# Design review of a minibinder against a Pseudomonadota copper-binding protein

The starting design was a 63-residue minibinder that laid two helices against a copper-binding protein from Pseudomonadota. All structures and binding outcomes here were predicted by a model, and experiments might show otherwise.

Target sequence: MKTLTLAFLFALLATGTAARAASHEHENHHDTATQQPAATHTGTGVLKAVNAKDGKVQIAHEPIAELDWPSMTMWFALRDPLPKDLKAGDAVRFEMMQGEKNQWVIVRIGRK

Starting design: NPGHLSAAAKRRLRRRLTRIAAREHERYIRERKANGEPDDEDAAYDALMELFELIRRVVDALP

The two are predicted to dock like this:
């Protein structure tokens, strides 16, 4: 059971044929570009590294239960520059929003 | 219900599969760095996020 379930998931990814072939790109309700409010999610962790040039931070974060994420170390894009009082090793609390292509972007971060 | 997963069971399964995927991602990144290979974390990160979404959809669709 466990092995079959895992193989099934990986097989689905391996066939990454663009199902976007059904791209009716003309969304009828065009340009009423009322952005849907993007859900924000809060996380905590330890800031591991900063890539200020590319606007990214690496965080070893604790589980984020509402997303079923385990603890893991990930790079996140920053919407705004990192606050100057933060450095590698600091415990942080952050808020993030899902952007395009399932990308996650930190919209607020501070010392925990 | 025989043959059906409760919401709690589905949540546990999602979390377990997501943890496995996250650990394989971290192993992949670690091994590439140890081998001195170019690190394309953006592409690896994108693939991981797609896998997380796929796990959610597949598990939620189970009976």
């Amino acid at each position: 059971m466990k092995t079959l379930t895992l193989a099934f998931l990986f097989a689905l990814l391996a066939t990454g044929t663009a199902a976007r072939a059904a791209s009716h790109e003309h969304e009828n309700h065009h340009d009423t570009a009322t952005q849907q409010p993007a859900a924000t999610h809060t996380g905590t962790g330890v800031l591991k590294a900063v890539n200020a040039k590319d606007g990214k931070v690496q965080i070893a974060h604790e589980p984020i239960a509402e997303l079923d994420w385990p603890s893991m170390t990930m790079w996140f894009a920053l919407r705004d520059p990192l606050p100057k009082d933060l450095k590698a090793g600091d415990a942080v609390r952050f808020e993030m929003m899902q952007g395009e292509k399932n990308q996650w972007v930190i919209v607020r971060i501070g010392r925990k | 219900n025989p043959g059906h997963l409760s919401a709690a069971a589905k949540r546990r399964l999602r979390r377990r599969l997501t943890r496995i995927a996250a650990r394989e991602h971290e192993r992949y990144i670690r091994e590439r760095k140890a081998n001195g290979e170019p690190d394309d974390e953006d592409a690896a990160y994108d693939a991981l996020m797609e896998l997380f979404e796929l796990i959610r959809r597949v598990v939620d669709a189970l009976p």

On the binder's first helix, R14 and R15 formed salt bridges with target D68, R19 rested against target P70, and E26 hydrogen-bonded to the backbone of target T73. On the second helix, E41 hydrogen-bonded to target W75, and D42 paired with target K56. Binder Y45, M49 and F52 covered a largely hydrophobic target surface that included W69, M72, M74 and W104.

## E37D and V58I

This candidate ranked far worse than the starting design. Neither binder position, 37 in a loop or 58 on the second helix, held a steady target contact before or after mutation. The binder shifted, and its M49 traded target N102 for M74, but the contacts offered no clear explanation for so large a drop.

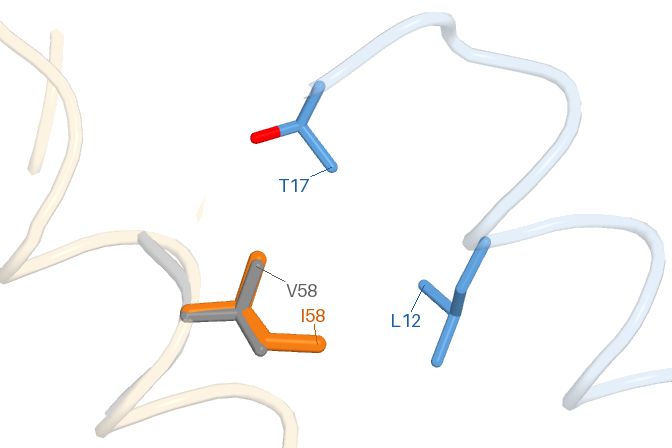
V58I near target L12 and T17, with the old side chain gray, the new one orange and target residues blue. These views use one predicted model apiece and draw its polar contacts as dashes; the text follows the consensus of the predictions, so the two can differ.

## Y45Q

Glutamine at binder position 45 ranked better than the starting design and became the current lead. The tyrosine had lain against target M74. Glutamine kept that contact, reached W75 and hydrogen-bonded to its backbone, while binder M49 also gained contact with M74. A flexible amide can pair with the exposed backbone of a strand, which plausibly accounted for the gain.

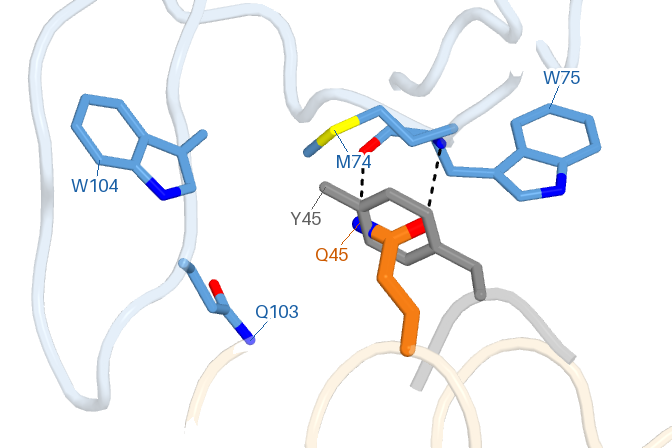
Y45Q with target M74, W75, Q103 and W104.

## A21M and Q45I

Together, these mutations ranked far worse than the current lead. Binder position 21, on the first helix, had no steady target contact as either residue. Isoleucine at 45 still touched target M74 and W75, but its side chain could not form the backbone hydrogen bond, and the binder moved. That loss was a likely contributor, although the pairing left each mutation's share unresolved.

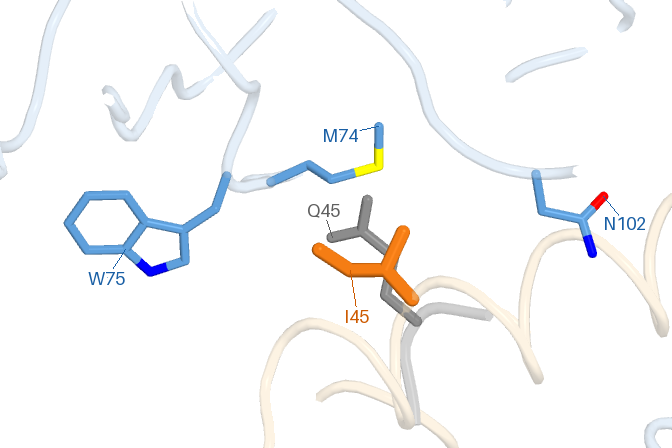
Q45I with target M74, W75 and N102.

## R15V and A47Q

The ranking was essentially unchanged, and neither mutation was kept. Valine at binder position 15 stayed against target D68 but gave up arginine's salt bridge and its hydrogen bond to the A65 backbone. Position 47, on the second helix, made no steady target contact either way. The polar contacts of R15 seemed dispensable, perhaps because binder R14 also paired with D68.

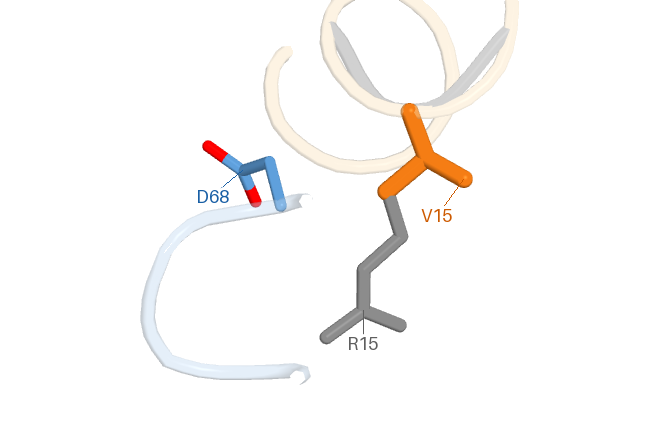
R15V beside target D68.

## T18L and E53K

This pair ranked better and joined Y45Q in the current lead. On the first helix, threonine 18 had only grazed target D68 and P70, whereas leucine settled against D68. On the second, glutamate 53 had lacked a steady partner, whereas lysine hydrogen-bonded to target N102 and the K101 backbone. The binder shifted, and its D46 also engaged N102. Added packing and a long hydrogen-bond donor could each have helped, but neither mutation was tested alone.

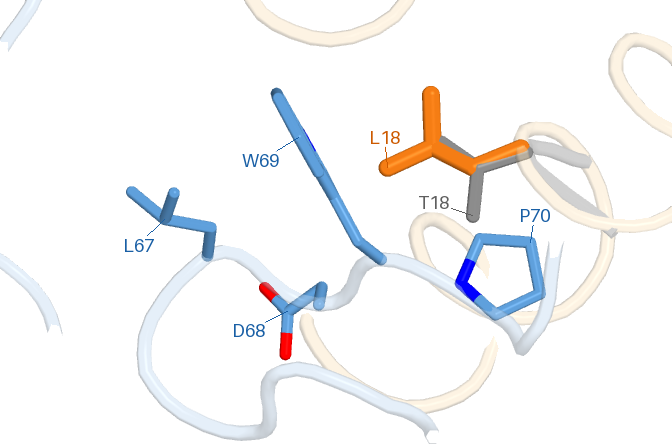
T18L with target L67, D68, W69 and P70.

## D46Q

D46Q ranked level with the current lead and was not adopted. Binder D46 had touched target N102 and formed two hydrogen bonds with it. Glutamine bonded to the neighboring K101 backbone instead, so one polar attachment to this loop may have substituted for another.

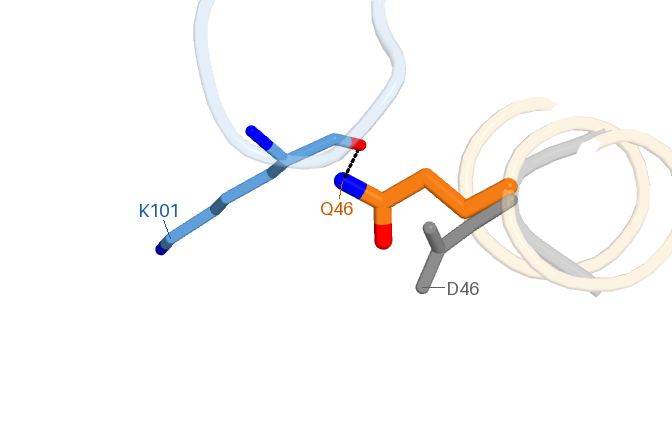
D46Q beside target K101.

## R56L

Leucine at binder position 56 made little difference to the ranking, and the lead stood. The arginine, late in the second helix, had lain against target L67 and hydrogen-bonded to its backbone. Leucine held no steady contact, suggesting that this attachment contributed little.

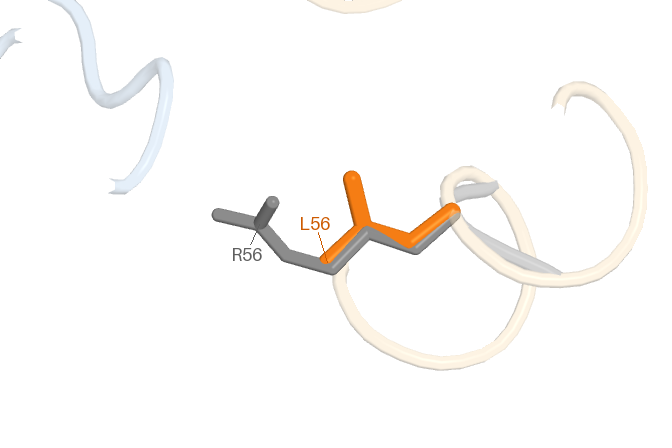
R56L, with no target residue close enough to be drawn.

## R56W

Tryptophan at the same position also ranked about the same and was set aside. Its ring touched target L67 without arginine's backbone hydrogen bond. The binder shifted and its E50 gained a salt bridge with target R20, with no evident net benefit.

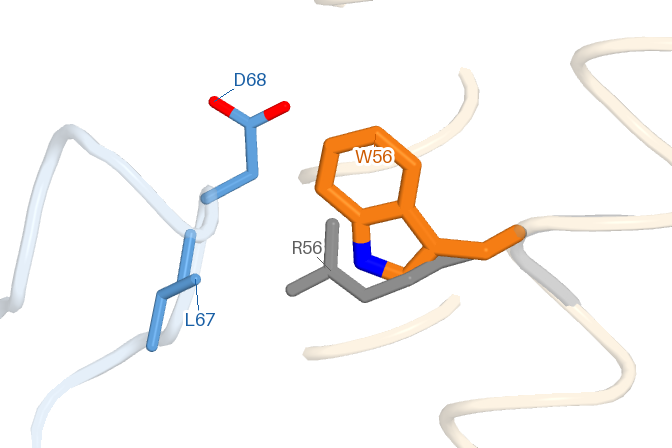
R56W with target L67 and D68.

## M49Q

The M49Q candidate roughly matched the current lead, which kept its methionine. Binder M49 had contacted target W69, M74, N102 and W104. Glutamine retained N102 and hydrogen-bonded to W104, possibly offsetting the lost hydrophobic packing with a side chain of similar length.

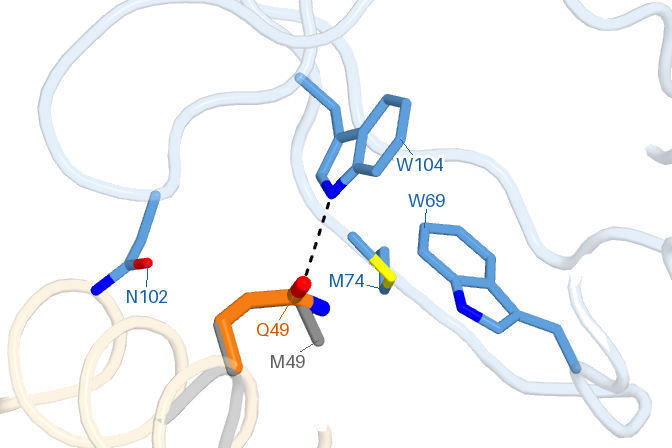
M49Q among target W69, M74, N102 and W104.

## Q45V and D46E

Mutating these binder neighbors gave a candidate that ranked worse. Valine still touched target M74 and W75 but lost the backbone hydrogen bond. Glutamate at 46 only brushed target K101 to Q103, giving up aspartate's bonds to N102. Binder E41 also lost its hydrogen bond to W75, so several polar losses may have added up.

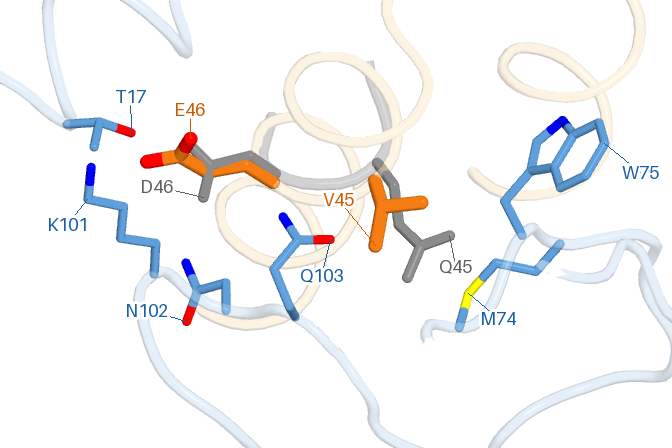
Q45V and D46E with target T17, M74, W75 and K101 to Q103.

## R14K

No appreciable change in rank followed R14K, and arginine was retained. Lysine preserved the positive charge at binder position 14 but scarcely reached target D68, losing the salt bridge. Binder R15 remained available to D68, which may explain the tolerance.

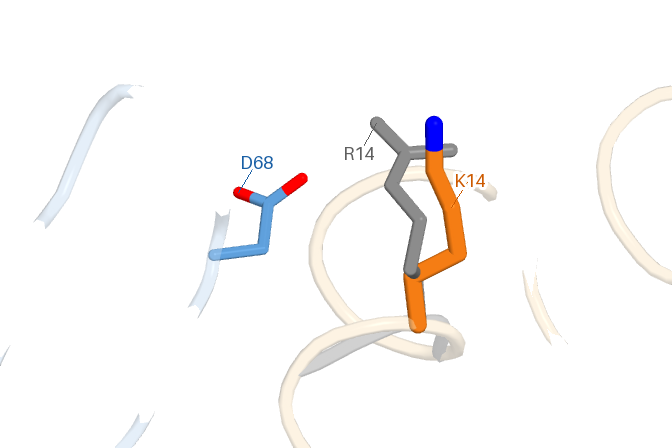
R14K beside target D68.

## Q45I

On its own, Q45I ranked worse than the current lead. Isoleucine kept target M74 but lost both the packing and the backbone hydrogen bond with W75. Binder M49 also left M74 as the pose moved. This candidate isolated the cost of replacing glutamine and suggested that a branched hydrophobic side chain suited this strand less well.

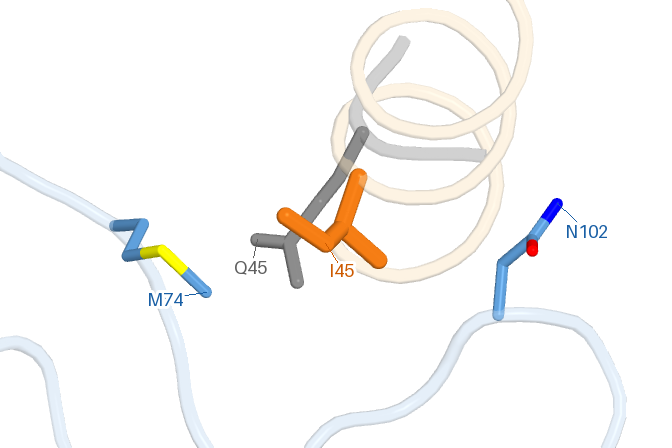
Q45I with target M74 and N102.

## E41R and F52L

This combination ranked far worse. Reversing the charge at binder position 41 removed the hydrogen bond to target W75, and the arginine found no steady partner. Leucine at 52 kept target M72 but lost W69, which the larger aromatic ring had reached. Binder R14 and R15 also lost their packing against target D68 in the shifted pose. Either mutation, or both, could have driven the decline.

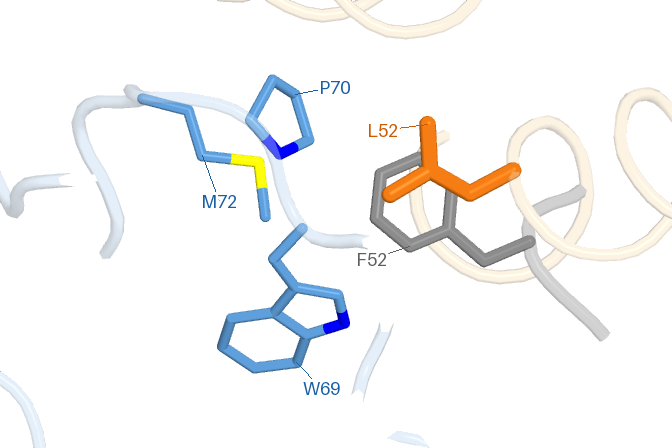
F52L with target W69, P70 and M72.

## Q45N and R56E

The candidate ranked worse than the current lead. Asparagine at binder position 45 preserved the hydrogen bond to the target W75 backbone but, one carbon shorter, no longer touched M74. Glutamate at 56 lost target L67, and binder E41 lost its bond to W75. The backbone bond alone may have been insufficient, although the new negative charge at 56 could also have mattered.

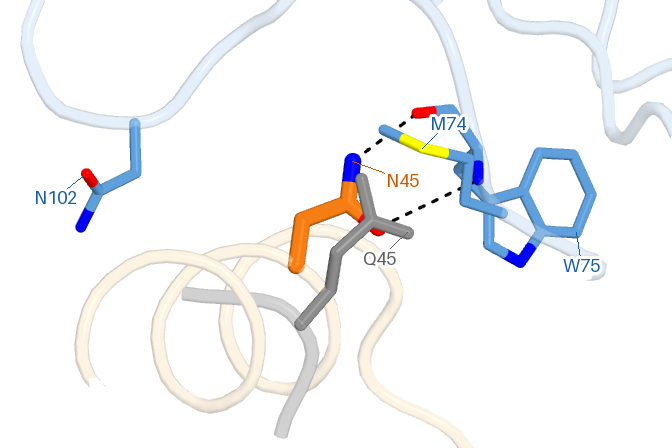
Q45N with target M74, W75 and N102.

## L18H and D46S

These mutations left the ranking about where it was and were not carried forward. Histidine at binder position 18 stayed against target D68 and added a hydrogen bond to its backbone. Serine at 46 kept both hydrogen bonds to target N102, with less packing. Each appeared to cover much of its predecessor's role.

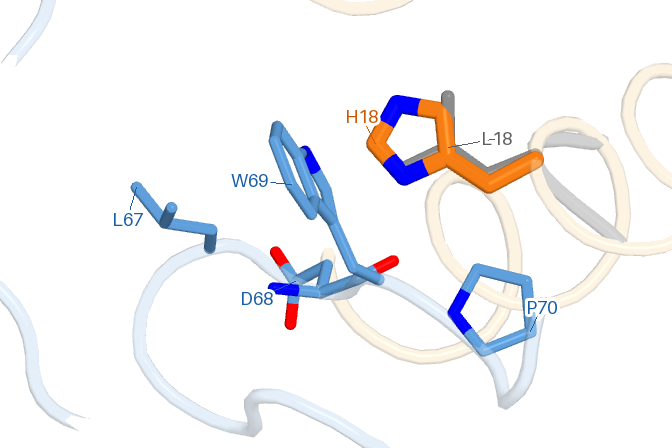
L18H with target L67, D68, W69 and P70.

## Q45I and R56F

Paired with R56F, Q45I again ranked worse. Binder I45 contacted target M74 but not W75, and F56 only skimmed target L67 and D68, losing arginine's hydrogen bond. Because Q45I had been unfavorable alone and other hydrophobic residues at 56 had been neutral, position 45 was the likelier cause.

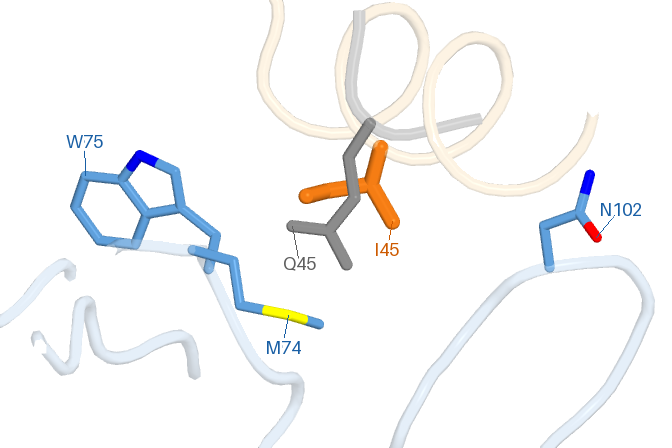
Q45I with target M74, W75 and N102.

## R19K and L48R

With these two mutations, the design ranked worse. Lysine at binder position 19 rested on target P70 as arginine had. Binder L48 had hardly touched target M72, whereas arginine lay against it and hydrogen-bonded to the T73 backbone. Meanwhile, binder E26 lost its own bond to that backbone and M49 lost target M74, so the new contacts may have displaced more useful ones.

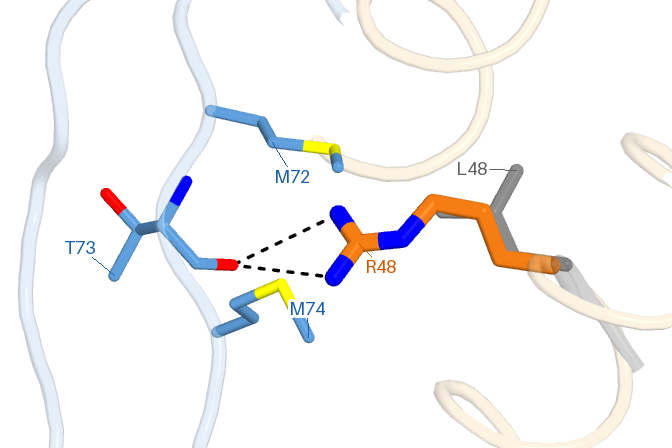
L48R with target M72, T73 and M74.

## The final design and what the target favored

The best design carried Y45Q, T18L and E53K. It ranked far better than the start, and its interface was predicted with confidence.

Final design: NPGHLSAAAKRRLRRRLLRIAAREHERYIRERKANGEPDDEDAAQDALMELFKLIRRVVDALP

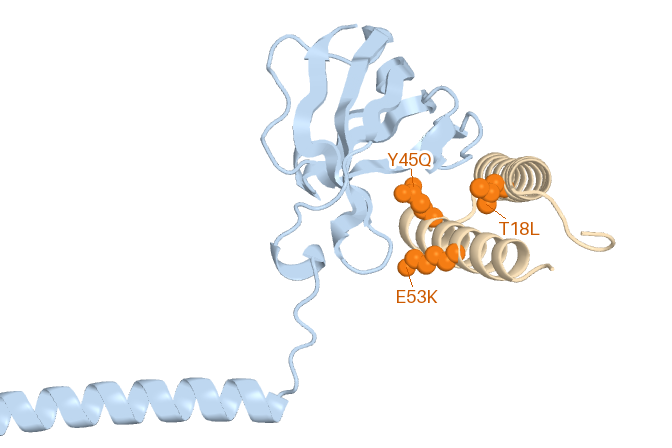
The final complex, with the target pale blue, the binder pale orange and the side chains of L18, Q45 and K53 as orange spheres.

The predictions most clearly favored glutamine at binder position 45, which both touched target M74 and hydrogen-bonded to the W75 backbone. Tyrosine and isoleucine ranked worse there, as did paired mutations that included valine or asparagine. They also favored the combination of L18 against target D68 and K53 donating hydrogen bonds to the target's K101 and N102 loop. An acceptor at 41 for target W75 and an aromatic ring at 52 for target W69 and M72 looked worth preserving, though they were only changed together.

Binder positions 14, 15, 18, 46, 49 and 56 each tolerated at least one substitution with little change in predicted binding, although one arginine always remained at 14 or 15. Besides replacing Q45, the changes to avoid on these predictions were E41R with F52L, R19K with L48R, and E37D with V58I. That last pair showed that even conservative mutations without steady target contacts could carry a large predicted cost.